Binder substitutions at a strand edge of TPD1 protein homolog 1-like

The binder covers an exposed β-strand of TPD1 protein homolog 1-like, a land plant protein, together with the neighbouring strands and loops. This surface offers backbone groups for hydrogen bonding, flanked by a mixture of hydrophobic and polar side chains. All structures and outcomes described here are computed rather than measured, and real binding may differ.

The target sequence is: MDGSHGIPQFVVQIVNTCLAGCAPSEIHLSCGLFASAPLVNPTLFRRIRYDDCLVNNGKPIRYGDIIRFQYANSFMYPLKLKSAKFC

The starting design is a 68-residue minibinder: GILIFLRAPEGNEVGLLAVQSRSDEISEEAIDAIFRRALARVRERPGESPEERFDRVVRAFREELARQ

Folding the sequences together gives this model.
């Protein structure tokens, strides 16, 4: 039991679908004032400044790997790709 | 609702597909199955760019999701 007590839970799944051996790294999402109680595992997802959230602690996501995390808040954050290092 | 956000600013060599969903609307397992089915439908095509393949993956994912 995650203790949400009616607070919505949202699952985010990010997958690398690149065929060319590409493993994107330093992935940043636009996330506004992202916050979650309980905190998301900071090695998977954390806000480093306003509207800038770091995925996978900057580490590459290999082809076929899935970064998966869940957050709790009253609304779904409109997450968008902000930047990444591509191969 | 399920939110799909994708694409590098450059538009090439991008292979990130991300979805966001409410946990009480669809399970993690269901989303994972949709990803697998969508990827299985998207075979390589001669002369296809990475951007074209990515667009086909997104379309396939949306179609599989609609079959819920």
């Amino acid at each position: 039991m995650d203790g949400s007590h009616g607070i919505p839970q949202f699952v985010v799944q990010i997958v690398n679908t690149c065929l060319a051996g590409c493993a994107p790294s330093e992935i940043h999402l636009s996330c506004g004032l992202f916050a979650s109680a309980p905190l998301v595992n900071p090695t998977l997802f954390r806000r480093i400044r306003y509207d800038d959230c770091l995925v996978n602690n900057g580490k590459p996501i290999r082809y076929g790997d899935i970064i998966r995390f869940q957050y709790a808040n009253s609304f779904m954050y409109p997450l968008k790709l902000k930047s990444a290092k591509f191969c | 609702g399920i939110l799909i956000f994708l694409r590098a600013p450059e538009g090439n060599e991008v292979g990130l597909l991300a979805v966001q969903s409410r946990s009480d609307e669809i399970s993690e397992e269901a989303i994972d199955a949709i990803f697998r089915r969508a990827l299985a439908r998207v075979r390589e095509r001669p002369g296809e760019s990475p951007e074209e393949r990515f667009d086909r993956v997104v379309r396939a994912f949306r179609e599989e999701l609609a079959r819920q």

The binder's second strand pairs with the target, joining the backbones of binder Gly15, Leu17, Val19, Ser21 and Ser23 to target Thr17, Val15, Gln13, Val11 and Gln9, respectively. Its first helix lies across the adjoining side chains. This design is the initial baseline, and any variant that improves on the baseline replaces it.

With Gln20 to Trp, the modelled complex seems far more loosely bound. In the baseline, binder Gln20 sits against target Val12, Tyr71, Met76 and Leu79, and hydrogen bonds to Tyr71 and the backbone of Tyr77. The variant cannot be placed reliably on the target. A bulky indole probably cannot reproduce the fit and hydrogen bonding of the slender amide, and glutamine stays.

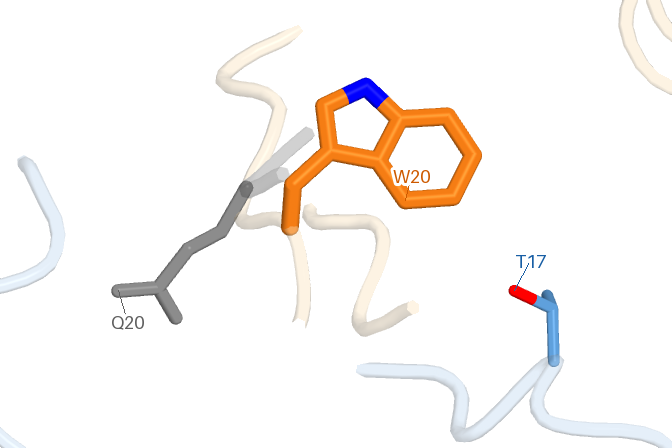
Gln20 to Trp, with the baseline binder overlaid on the variant's pose, showing the old side chain in gray, the new one in orange and target Thr17 in blue. Throughout, dashed lines are the polar contacts of just the one model drawn; a bond that most other predictions lack is treated as absent in the text.

With Arg53 to Leu introduced, the predicted affinity holds about steady. Arg53, in the binder's second helix, rests on target Leu19, whereas leucine finds no lasting partner. Elsewhere, binder Leu6 gains a contact with target Leu81. The arginine contact appears dispensable or easily offset, and the baseline is unchanged.

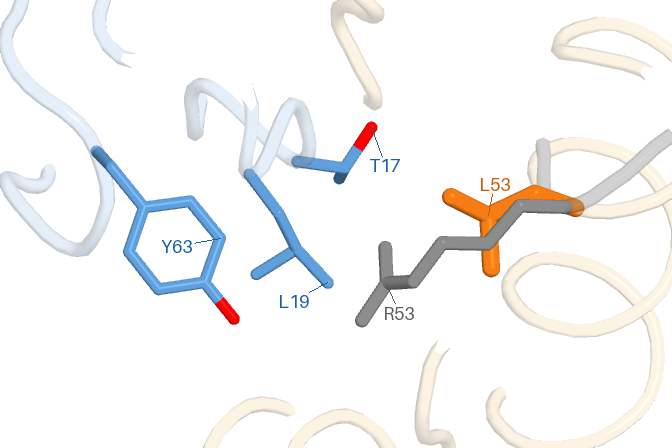
Arg53 to Leu, with target Thr17, Leu19 and Tyr63.

In the design combining Phe5 to Tyr and Leu17 to Asp, predicted recognition of the target is far poorer. Binder Phe5 has no consistent target contact in the baseline, while Leu17 pairs with target Val15. No dependable arrangement emerges for the variant, which is set aside. Aspartate is charged and a poor strand former, so it may disturb the pairing, although its effect is not isolated.

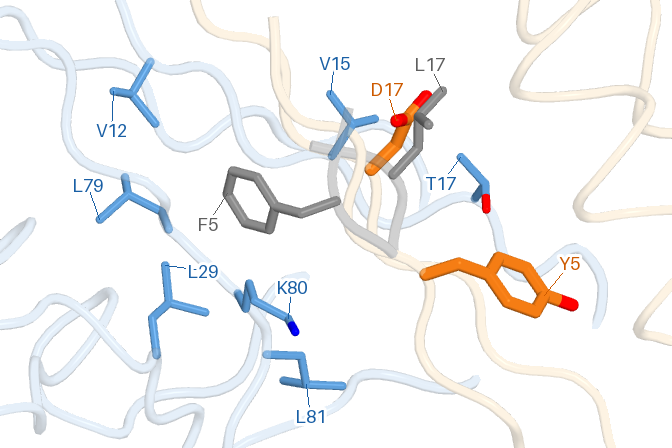
Leu17 to Asp and Phe5 to Tyr, with target residues including Val12, Val15, Leu29 and Leu79.

For Gln20 to Trp together with Arg22 to Leu, the computed binding outlook is strongly negative. The design gives up both the glutamine's hydrogen bonds and the arginine that lies against target Phe10, and its position on the target is uncertain. Tryptophan alone is already very damaging, so little can be learned about the leucine. Neither is kept.

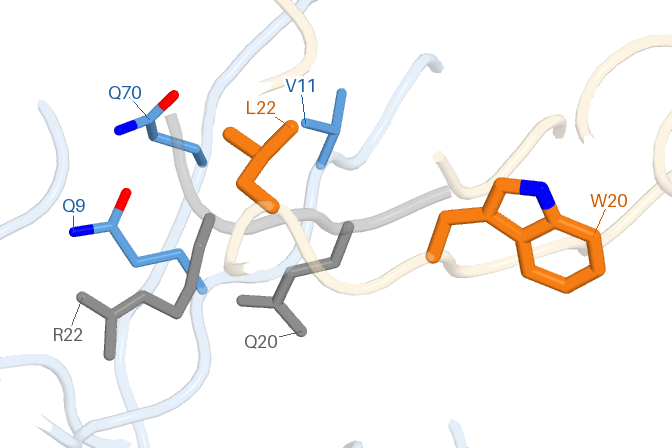
Gln20 to Trp and Arg22 to Leu, with the baseline binder overlaid on the variant's pose and target Gln9, Val11 and Gln70.

Modelling Leu3 to Tyr with Glu44 to Pro suggests better binding to the target. Leu3, in the binder's first strand, has no stable partner, but the larger tyrosine reaches target Met76, and aromatic rings generally pack well against methionine. Proline preserves the glutamate's contact with target Leu19 and may stiffen its loop. Either substitution could account for the gain, and both enter the baseline.

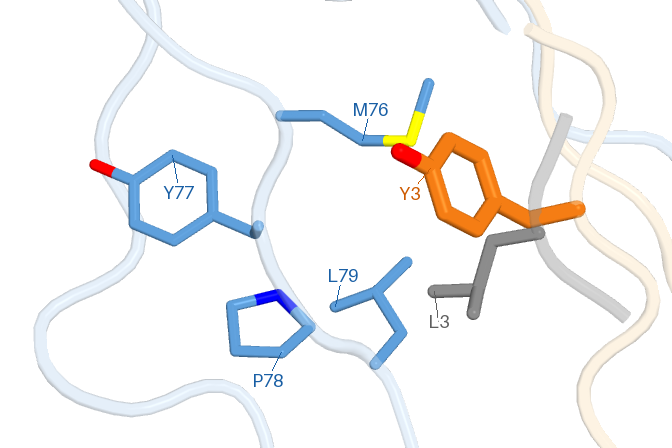
Leu3 to Tyr, with target Met76, Tyr77, Pro78 and Leu79.

With Val14 to Gly, Gly15 to Tyr and Leu17 to Thr, the predicted complex seems much more loosely bound. Binder Val14 makes no persistent contact in this baseline, but Gly15 and Leu17 hydrogen bond to target Thr17 and Val15. The variant has no well-defined placement and is dropped. A large ring replacing glycine may distort the entry into the paired strand, though the other substitutions could contribute.

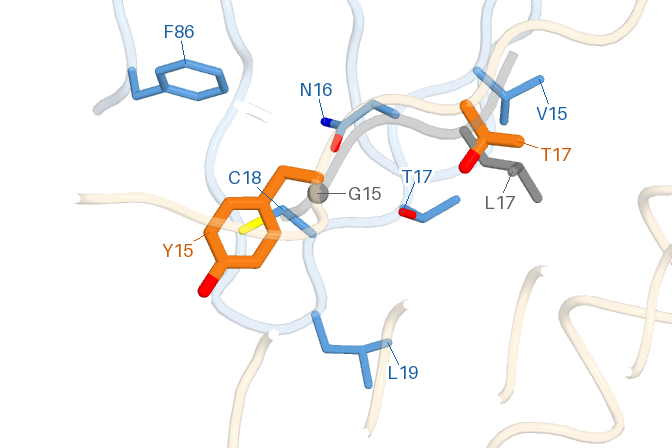
Gly15 to Tyr and Leu17 to Thr, with target residues including Val15, Thr17 and Phe86.

Once Leu17 to Val and Gln20 to Trp are introduced, the expected affinity falls sharply. Valine generally suits strands and could in principle maintain the backbone pairing with target Val15, but the complex is too uncertain to show this. The tryptophan, again replacing the amide that bonds to target Tyr71 and Tyr77, is the likelier cause. The baseline stands.

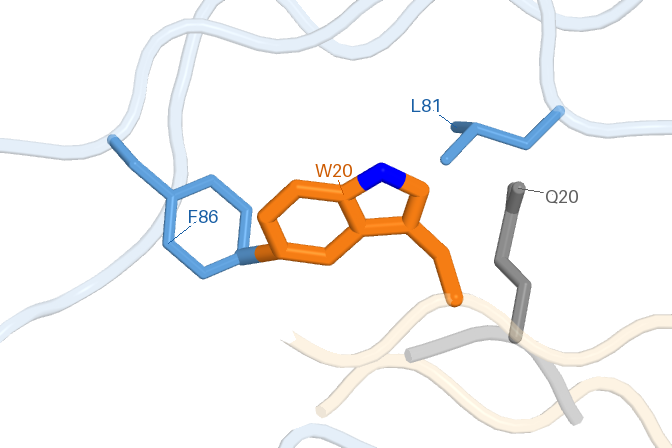
Gln20 to Trp, with the baseline binder overlaid on the variant's pose and target Leu81 and Phe86.

In the Arg22 to Ile design, modelled recognition is poorer. Isoleucine still lies against target Phe10, and binder Ile4 gains a contact with target Leu79. However, binder Phe5 parts from target Leu29, binder Phe35 parts from target Gln13, and binder Gly15 loses a hydrogen bond to target Thr17. The local contact does not explain the decline, which may reflect a shift in how the binder sits. Arginine is retained.

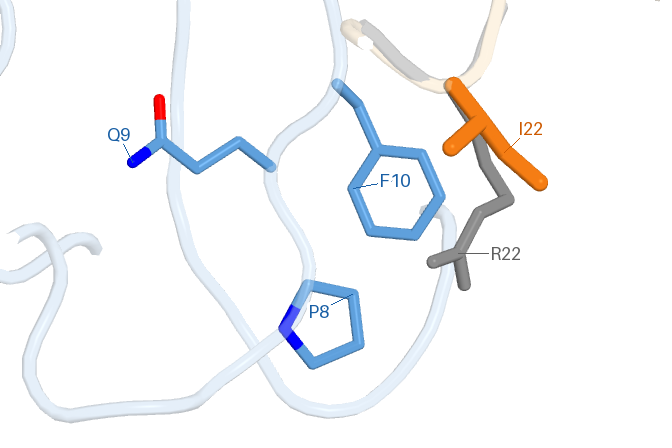
Arg22 to Ile, with target Pro8, Gln9 and Phe10.

For Val14 to Ser, Gln20 to Val and Pro44 to Tyr, the predicted binding outlook is very unfavorable. Valine has no side-chain groups to bond with target Tyr71 or Tyr77, and the proline resting on target Leu19 is also replaced. No convincing complex results, and the design is discarded. This fits a need for glutamine at binder position 20 without independently establishing it.

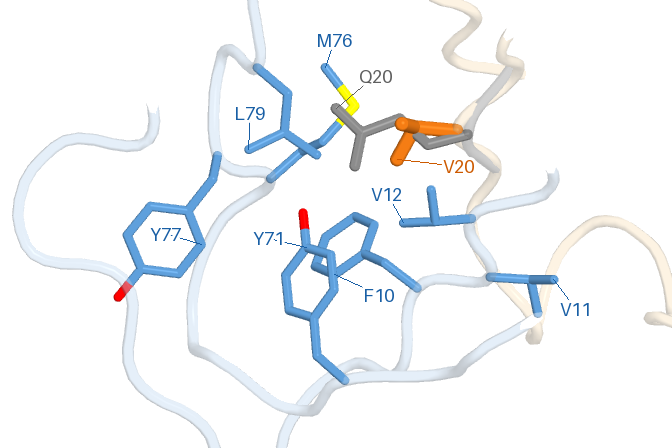
Gln20 to Val, with target residues including Val12, Tyr71, Met76 and Tyr77.

Modelling Leu6 to Val, Glu13 to Pro and Gln20 to Trp suggests much poorer binding. In the baseline, binder Leu6 only grazes target Leu81, while binder Glu13 lies against target Leu81 and Phe86. The variant's contacts cannot be assigned, and the tryptophan probably masks any effect of its companions. None is carried forward.

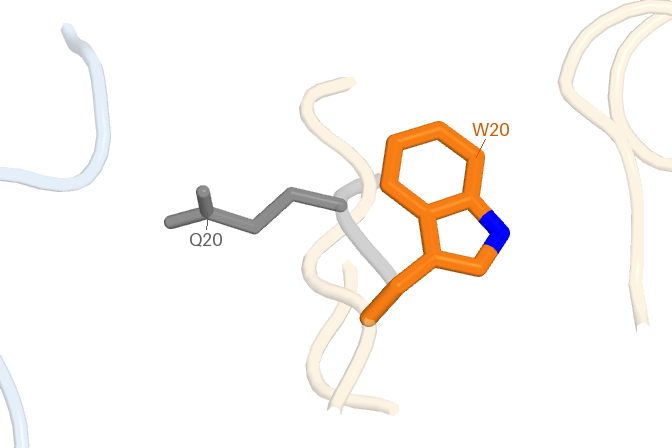
Gln20 to Trp, with the baseline binder overlaid on the variant's pose.

With Arg22 to Ile and Leu39 to Lys, the computed complex seems far more loosely bound. Leu39, in the binder's first helix, normally covers target Thr17. Isoleucine alone is harmful but keeps its contact with target Phe10, whereas this pair leaves no reliable binding geometry. Placing a charge at a packed helix position therefore appears to add a further penalty, and neither substitution is adopted.

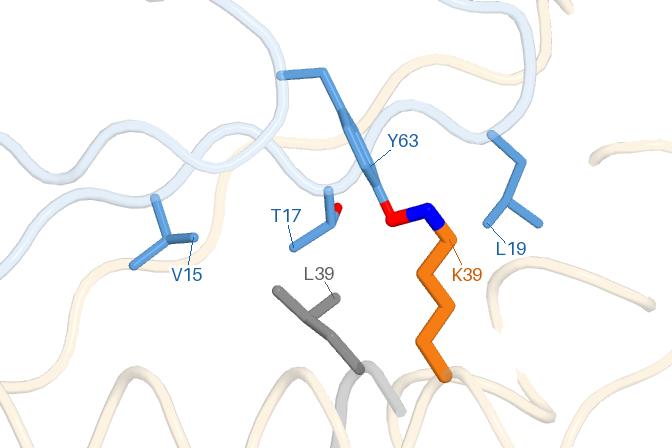
Leu39 to Lys, with target Val15, Thr17, Leu19 and Tyr63.

With Glu28 to Ala introduced, the predicted affinity rises. Glu28, in the binder's first helix, touches target Val11 and Arg68 without forming a salt bridge. Alanine keeps both contacts, and its backbone now hydrogen bonds to target Gln13. Binder Asp32 also gains a bond to that glutamine, and binder Phe54 meets target Thr17. The small, helix-favoring residue plausibly lets the helix settle closer, and it joins the baseline.

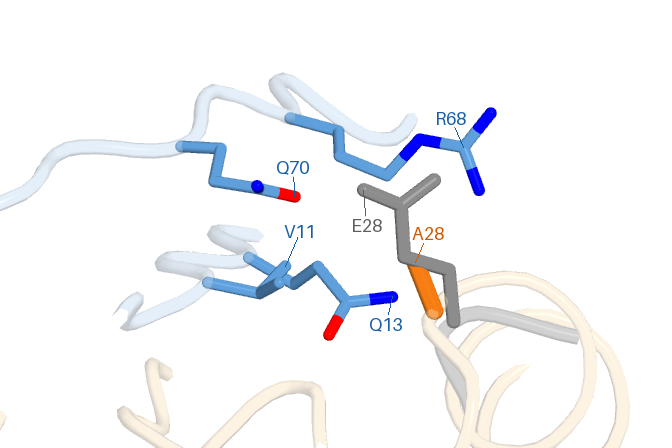
Glu28 to Ala, with target Val11, Gln13, Arg68 and Gln70.

In the Val19 to Glu design, recognition is predicted to be far poorer. Binder Val19 bonds through its backbone to target Gln13 in the middle of the paired strand, and the variant finds no clear seat on the target. Glutamate has the same backbone groups, so its charge or weaker strand preference is probably responsible. Valine stays.

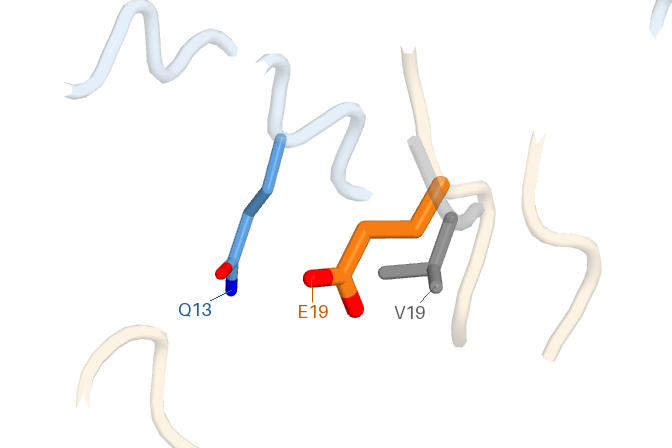
Val19 to Glu, with target Gln13.

For Phe5 to Ser, Arg22 to Pro and Phe35 to Leu, the computed binding outlook is positive. Binder Phe5 contacts target Val12 and Leu79 in this baseline, while serine only brushes Leu79. Proline exchanges the arginine's packing against target Phe10 for light contact with Gln9 and Phe10. Leucine holds target Gln13 and Ile66 but releases Val15, and binder Ala18 no longer packs against target Ile14.

These losses do not explain the gain, but new contacts appear between binder Leu6 and target Lys80, binder Leu17 and target Val15, and binder Arg36 and target Ile66. Removing bulk may allow the surfaces to fit together better. All three substitutions enter the baseline, with their individual contributions unresolved.

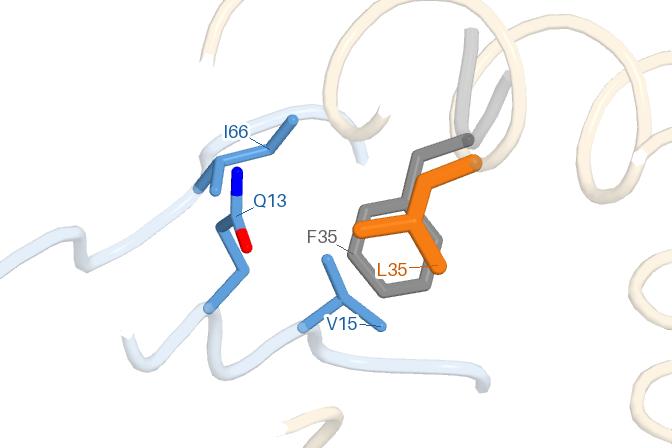
Phe35 to Leu, with target Gln13, Val15 and Ile66.

Modelling Tyr3 to Gln, Leu16 to His and Ala18 to Leu suggests far weaker binding. The design removes the ring resting on target Met76, puts a polar group where leucine meets target Pro24 and Ile27, and enlarges a residue that skims target Gln13 and Ile14. Lost hydrophobic packing and crowding are both plausible, but the structure is too uncertain to distinguish them. The baseline is retained.

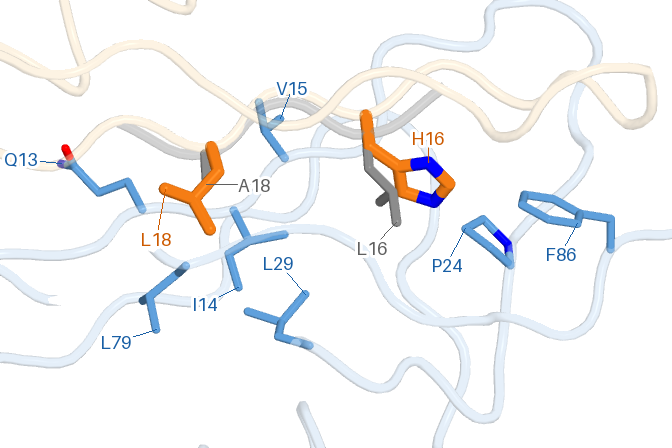
Leu16 to His and Ala18 to Leu, with target residues including Gln13, Ile14, Val15 and Pro24.

With Gly15 to Ser, Val19 to Gln and Arg36 to Val, the modelled complex seems much more loosely bound. The first two positions pair with target Thr17 and Gln13, while binder Arg36 lies on target Ile66 and bonds to the backbone of Gly64, a bond that a valine side chain cannot make. The variant lacks a trustworthy placement, any of the three could be responsible, and none is kept.

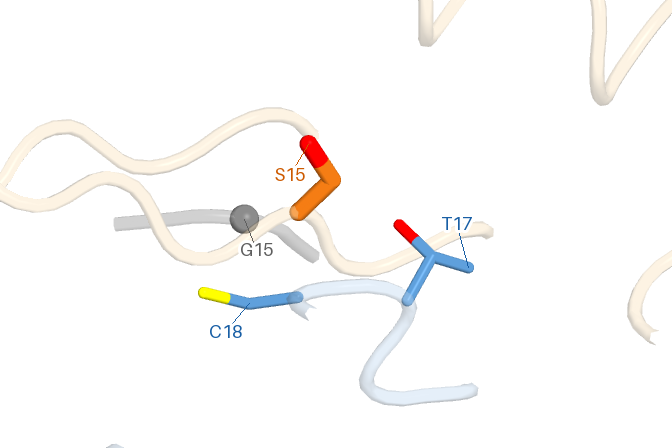
Gly15 to Ser, with target Thr17 and Cys18.

The best design overall combines Leu3 to Tyr, Phe5 to Ser, Arg22 to Pro, Glu28 to Ala, Phe35 to Leu and Glu44 to Pro. It is predicted to bind far better than the starting design, and its interface is modelled with confidence.

Its sequence is: GIYISLRAPEGNEVGLLAVQSPSDEISAEAIDAILRRALARVRPRPGESPEERFDRVVRAFREELARQ

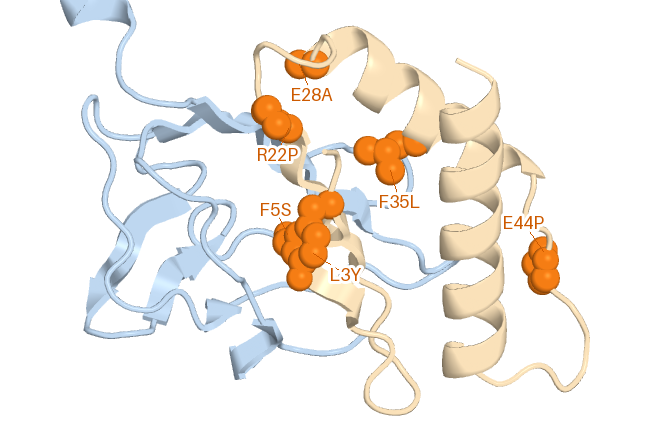
The whole final complex, with the target in pale blue, the binder in pale orange and side chains that differ from the start as orange spheres.

The predictions favor a binder that pairs its backbone with the target from Gln9 to Thr17. Along the binder, this means keeping glycine at position 15, hydrophobic residues at 16, 17 and 19, and glutamine at 20 to bond with target Tyr71 and Tyr77. Single substitutions support the choices at positions 19 and 20, while the others rest on combined changes. On the binder's first helix, the favored pattern is a small residue at 28, aspartate at 32 for a salt bridge with target Arg68, leucines at 35 and 39, and arginine at 36, although only position 28 is tested alone. An aromatic residue at binder position 3 and proline at 44 are favored as a pair, and position 53 tolerates leucine. The predictions argue against tryptophan at 20 and isoleucine at 22, against charge at 19 and, less certainly, against charge at 17 or 39.